User: The target is a Rieske (2Fe-2S) protein.
Target sequence: MTEKIKVCHREELELDTRKVISAESGKEIGVFNVDGEYYAVENACPHRGGPVCNGQIQKEIKAEWRGPGNRIEEIISSVPTIACPWHGWEFKLETGEHIGDSQIYVKTYEVVVEDDNVYVIC
Starting minibinder: QRRKFFWLRADSDDPEEQMPEITSDTPDARKFPDLGSKDAYLFPYDGQYYVAFIHDGSLQLVRGKDEEALKTYVEDFQRFLRER

Folding the sequences together gives this model.
């Protein structure tokens, strides 16, 4: 059964912020604005159930390294992530995937904007 | 405010060739305890500690300033993988 939840007016969800809402089931969903794009993920870390959406908004960092004895270079990408405040597990906001293992994920939801209001489809 | 761990996915054409060597340039590198089917290395670098291992088709680097906290972080992740 599909639920459409009004989150807020789009002006109330500022850049680099999130708002956590509750669905009728009692699940919590965090809705994020990062760089002008909206994302929605369930507030339940697959690790131990922590409130992943209350964590720090970050960007994925990639490395260039060819093994021991070589320089490690780091590149900050534009890919937004969220790090759970309990144990620091980090997930891409777009896909919900853990940055180190694509089979570990938080559930994601569609976000739509209608009449300048932000909604989540769950 | 301070991020404790940084998880880095390395862009590598051949991660299997990069991993298994311990060289004179990293004499403090040592095998990290059993992390499933692939060896992992723990080493100091540039004022921090790193764990390097192959996972999900890529070379993974996880770094942090506190060696024991880093080991616990990576061990917890590997335990999760074994239990899923």

Model: All structures and outcomes discussed here are computed predictions, not experimental findings.

User: What does R3K+W7I+F77T do to the binder?

Model: Predicted affinity decreases. K3 preserves the salt bridge to target E90, but I7 loses the tryptophan's contacts with target H98 and G100. T77 only grazes target W89, where F77 lies against W89, H98 and I104. Binder D76 also lets go of target H47 and R48. Those losses along the binder's second helix are a plausible cause.

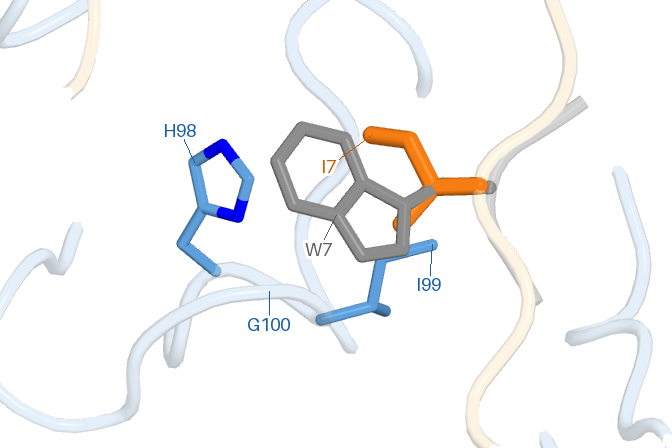
W7I beside target H98, I99 and G100, with the old side chain gray, the new one orange and target residues blue. Each close-up shows one of several predicted models, with close polar atoms joined by dashes; a bond that most other predictions lack is treated as absent in the text.

User: What about T23L+H55N+L81F?

Model: Predicted binding is about the same, so the start remains the working design. Position 23 has no lasting target contact either way. N55 keeps a hydrogen bond to target D101 and adds one to the G100 backbone, while F81 rests against D101.

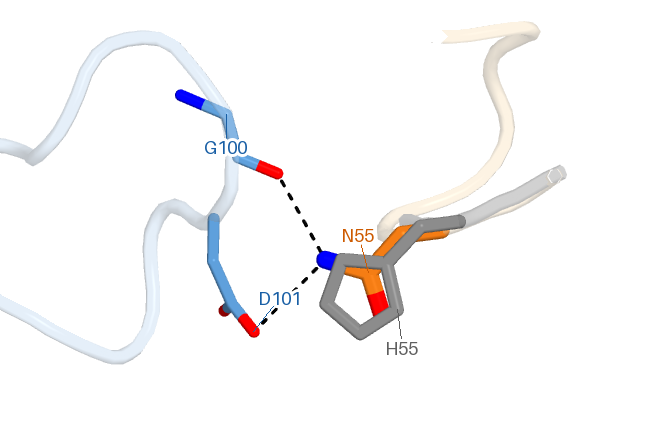
H55N with target G100 and D101.

User: And R3T+F6L+L61Q?

Model: This is predicted to be tolerated, without a gain, and is not kept. L6 covers target I61 as F6 does. T3 gives up the salt bridge to target E90, and Q61 leaves target W65, suggesting that neither contact is essential here.

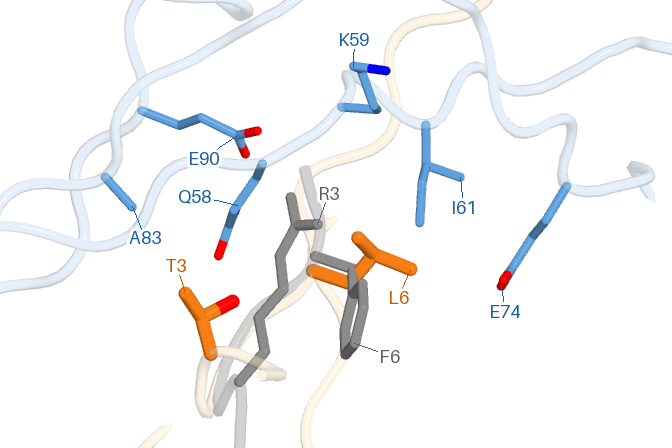
R3T+F6L near target Q58, I61, A83 and E90.

User: How does D76E+L81D+R84I fare?

Model: The predicted effect is strongly negative. In the working design, D76 bonds to target H47 and R48, and R84 pairs with target D101. The new complex cannot be placed reliably, so its contacts are unknown. Removing R84 while putting an acid at 81, near target D101, may create repulsion.

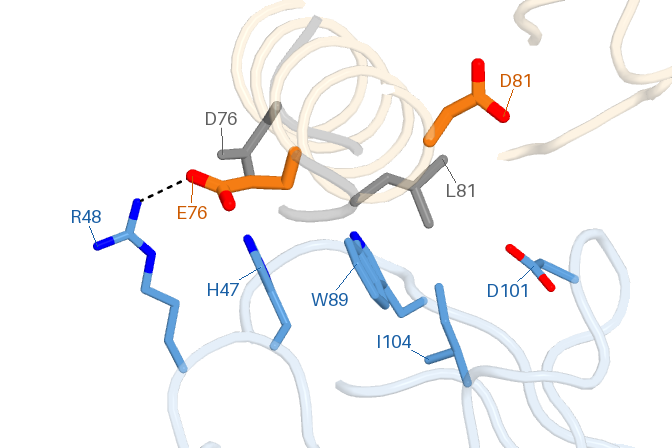
D76E+L81D with target H47, R48, W89, D101 and I104.

User: What happens with W7F+Q60R+D76G?

Model: Predicted binding is weaker. F7 retains the contacts with target H98, I99 and G100, and R60 hydrogen-bonds to the G100 backbone. The likelier culprit is G76, which has no carboxylate to hydrogen-bond with target H47 or pair with the positive R48.

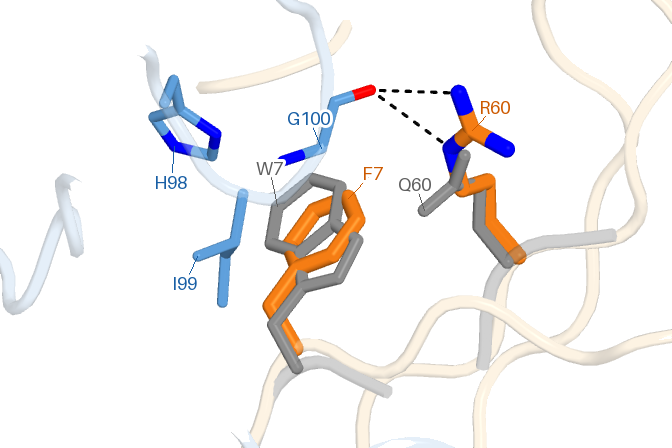
W7F+Q60R beside target H98, I99 and G100.

User: And W7L+A10I+E21A+L81I?

Model: It is predicted to bind more tightly and becomes the working design. A21 sits against target W65 and P68, whereas E21 only brushes P68. A small nonpolar group plausibly suits those rings better than a charge, though no replacement is isolated. L7 holds target I99 and G100 without H98, I10 stays on target A63, and I81 remains peripheral.

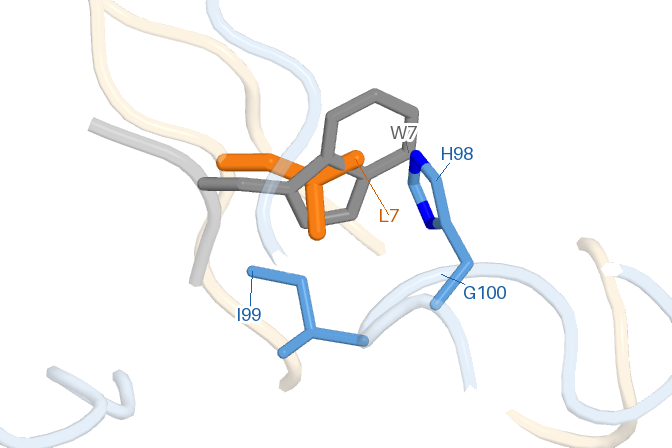
W7L with target H98, I99 and G100.

User: From there, what does R3V+L8H+I22L+F80A do?

Model: Predicted affinity decreases. V3 loses the salt bridge to target E90, H8 leaves target I61 and E74, and L22 loses target I72. A80 reaches only W89 in the target patch of P46, H47, W89 and I104 that F80 covers. Reduced nonpolar packing probably contributes.

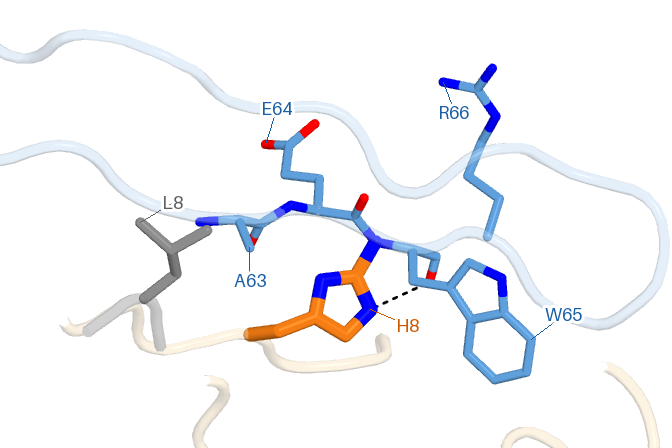
L8H near target A63, E64, W65 and R66, with the old binder overlaid on the new pose.

User: What about Y45K+D56E+R63H+F80W?

Model: The predicted effect is negative. K45 shifts its hydrogen bond from the target backbone at I72 to N70 and lies against the positive R71. H63 trades the salt bridge with target E74 for a hydrogen bond. E56 and W80 largely preserve the earlier contacts, although the bulkier W80 could still fit less well.

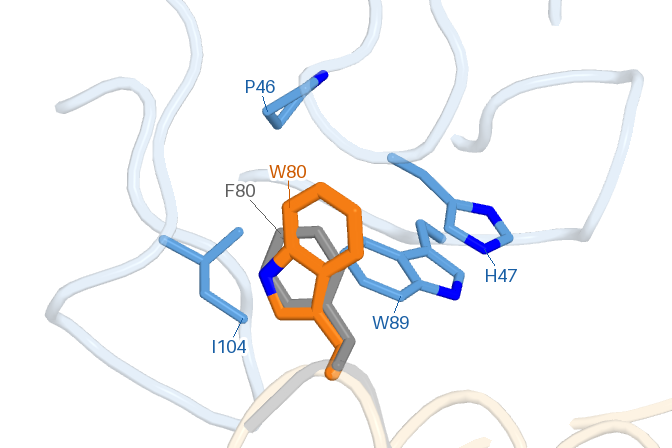
F80W among target P46, H47, W89 and I104.

User: And I22V+D25M+I81Y?

Model: This design is predicted to bind more weakly. The shorter V22 keeps target W65 but loses I72. M25 touches both, at the expense of the aspartate's contact with target P68 and hydrogen bond to the G69 backbone, which may be a poor trade. Y81 hardly engages the target.

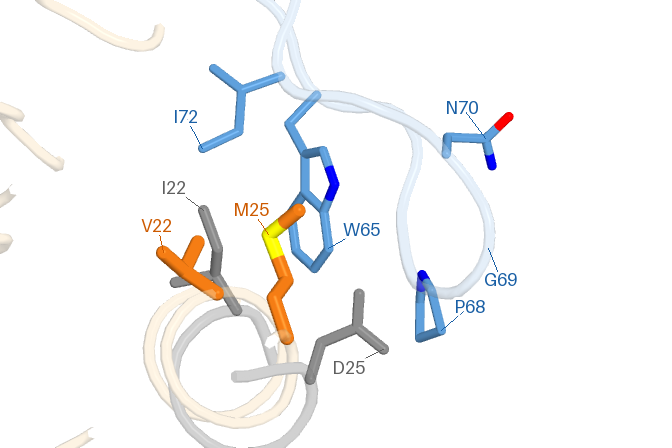
D25M+I22V with target W65, P68, G69 and I72.

User: How does H55K+R63N+F80S compare?

Model: Predicted binding is much weaker. K55 gains a salt bridge to target D101, but N63 loses the one to target E74. The small, polar S80 keeps target W89 while abandoning P46, H47 and I104, a patch that seems to need a larger nonpolar partner.

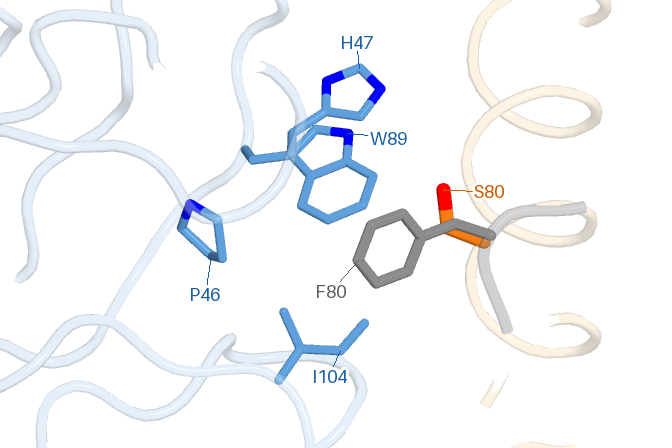
F80S among target P46, H47, W89 and I104.

User: What comes of I22V+G36A+Y45Q?

Model: The combination is predicted to be damaging. V22 again reaches only one of its target partners, this time I72 rather than W65. Q45 retains the hydrogen bond to the target I72 backbone but not the tyrosine's packing there, suggesting that the ring matters. Position 36 makes no consistent contact.

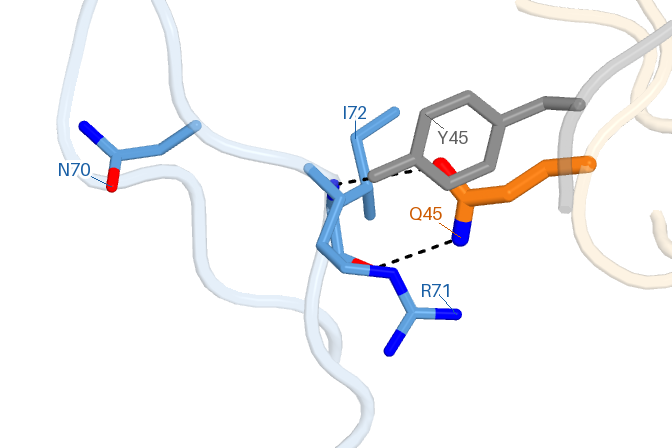
Y45Q beside target N70, R71 and I72.

User: And R9E+A21G+F80W?

Model: Predicted affinity decreases. E9 pairs with target K62, but approaches the like-charged E60 and loses the hydrogen bond to the I99 backbone. Without a methyl group, G21 scarcely meets target W65 and P68. W80 adds a hydrogen bond to the target H47 backbone, which does not rescue the combination.

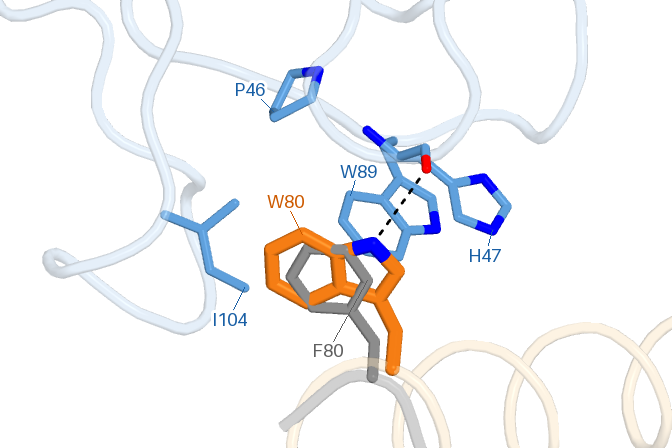
F80W with target P46, H47, W89 and I104.

User: What does L7I+R9S+H55D do?

Model: Predicted affinity is essentially unchanged, and the working design stays. I7 touches target H98 and I99 instead of I99 and G100. S9 keeps the backbone pairing with target A63, extends it to I61 and hydrogen-bonds to E60. These gains may offset D55, which loses the hydrogen bond to target D101 and puts a like charge beside it.

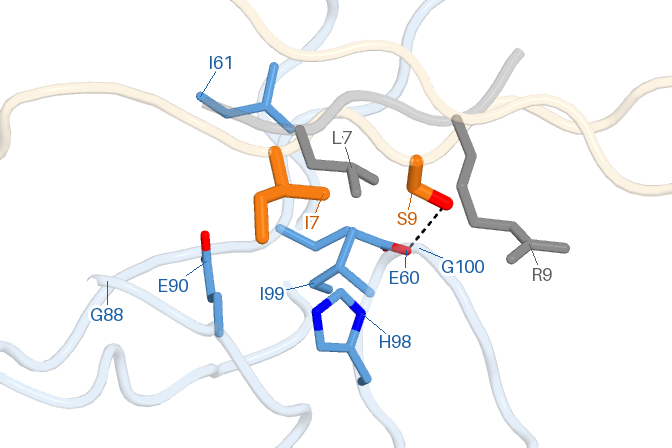
R9S+L7I near target E60, I61, H98, I99 and G100.

User: How about L8F+R9A+I10F?

Model: Predicted binding is weaker. The rings reach more of the target, F8 adding K62 and F10 adding E64 and W65. However, A9 loses the hydrogen bond to the target I99 backbone, and binder D11 and Q18 lose polar links to target K62 and W65. The extra bulk may disturb neighbouring contacts.

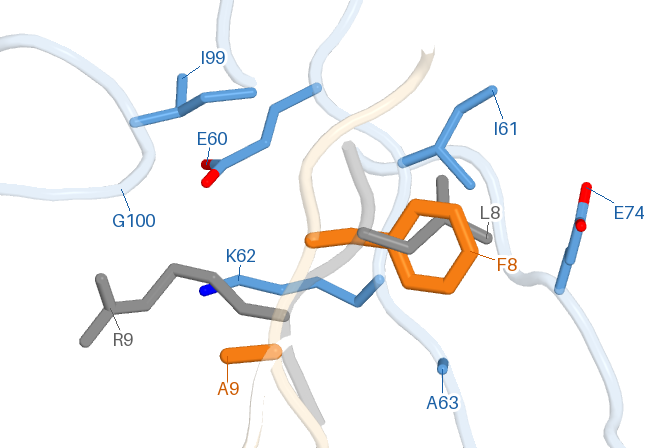
L8F+R9A with target I61, K62, A63, E74 and I99.

User: And Q18L+H55N+Y73F?

Model: Predicted affinity increases, making this the working design. L18 gives up a hydrogen bond to the target W65 backbone but offers that tryptophan a nonpolar partner. F73 stays on target W89 without the hydroxyl, and N55 hydrogen-bonds to target D101 and the G100 backbone. A better match to the two tryptophans may help, but the credit cannot be divided, and H55N also appears in an earlier neutral design.

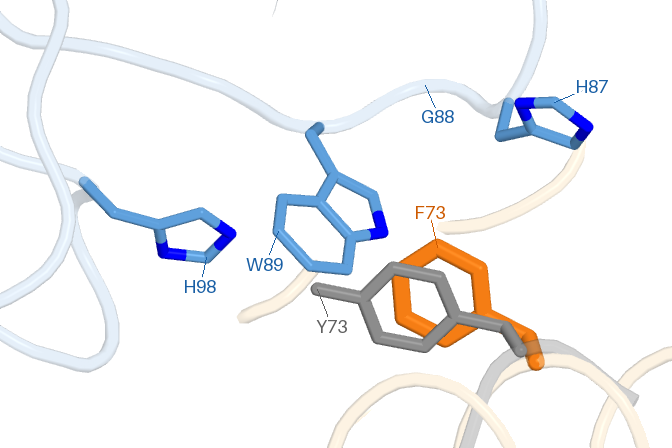
Y73F beside target H87, G88, W89 and H98.

User: From there, what about F6Y+L18H+A21L?

Model: The predicted effect is negative. Y6 still meets target I61, but the more polar H18 only skims target W65. L21 reaches target P68 as well as W65, while binder I22 and F43 lose target I72, perhaps because the larger side chain shifts the local packing.

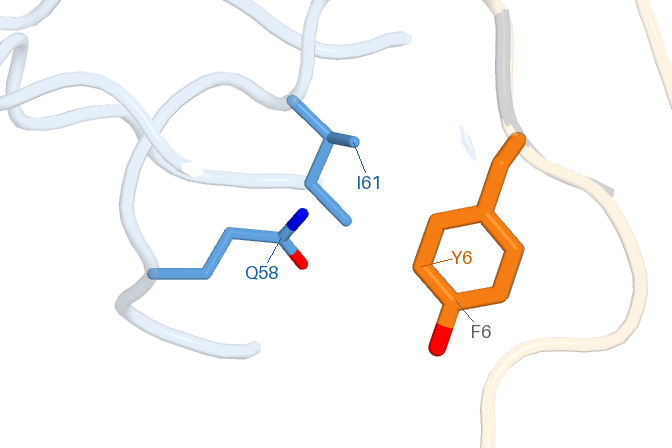
F6Y with target Q58 and I61.

User: What happens with L18F+A21I+N55R?

Model: It is predicted to bind far more weakly. F18 and I21 both touch target W65, yet binder I22 and F43 again lose target I72. R55 lies against target D101 without the asparagine's hydrogen bonds to D101 and G100. Crowding in the binder's first helix and those missing bonds could both contribute.

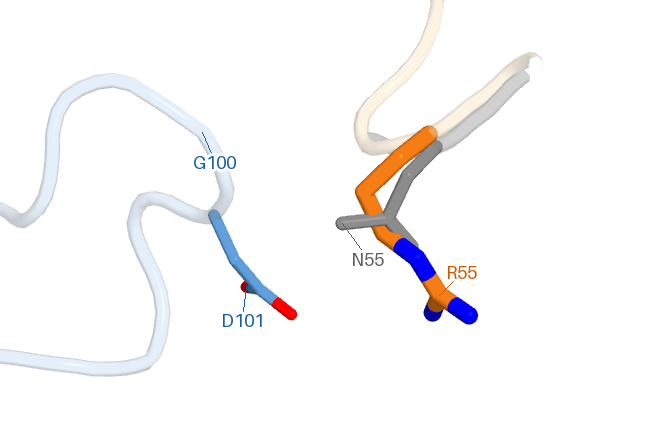
N55R beside target G100 and D101.

User: And I10W+Y45L+R63K+D76K?

Model: Predicted affinity decreases sharply. K76 loses the bonds to target H47 and R48, as expected when a positive charge replaces an arginine's acidic partner. L45 touches target I72 without hydrogen-bonding to its backbone, W10 moves from target A63 to E64 and W65, and K63 keeps the salt bridge to target E74. The charge reversal is a likely contributor, though it is not isolated.

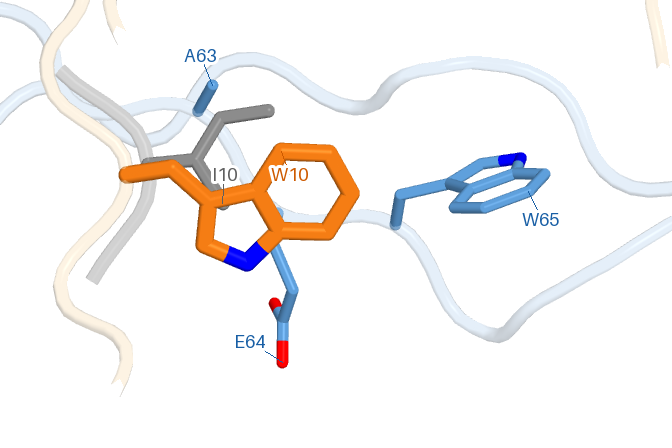
I10W with target A63, E64 and W65.

User: Which design is best overall?

Model: The design carrying W7L+A10I+Q18L+E21A+H55N+Y73F+L81I comes out ahead, and is predicted to bind more tightly than the start.
Its sequence: QRRKFFLLRIDSDDPEELMPAITSDTPDARKFPDLGSKDAYLFPYDGQYYVAFINDGSLQLVRGKDEEALKTFVEDFQRFIRER

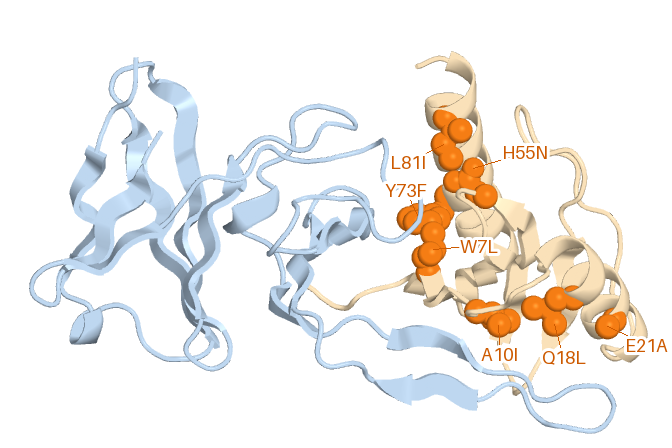
The whole final complex, with the target pale blue, the binder pale orange and side chains that differ from the start as orange spheres.

User: What does this target want from a binder?

Model: Because replacements come in groups, preferences at single positions are inferences. The predictions favor well-fitted nonpolar side chains around two target tryptophans. Target W65 and nearby I72 take binder L18, a small A21 and I22, with Y45 supplying both a ring and a hydrogen bond to the I72 backbone. Target W89 takes binder F73, F77 and F80, the last also covering target P46, H47 and I104. The binder's first strand pairs its backbone with target A63 at position 9, while L7 and L8 cover target I99 and I61.

Among polar contacts, the predictions favor binder D76 against target H47 and R48, binder R63 against target E74, and a compact hydrogen-bonding residue such as N55 beside target G100 and D101. Binder positions 3, 6 and 7 appear more forgiving.

They disfavor designs that replace binder I22, Y45, D76 or F80, even with similar residues, put a long positive side chain at 55, swap A21 for glycine or something bulky, or place an aromatic ring at 10. Extra contacts alone do not ensure stronger predicted binding, especially when established ones are lost.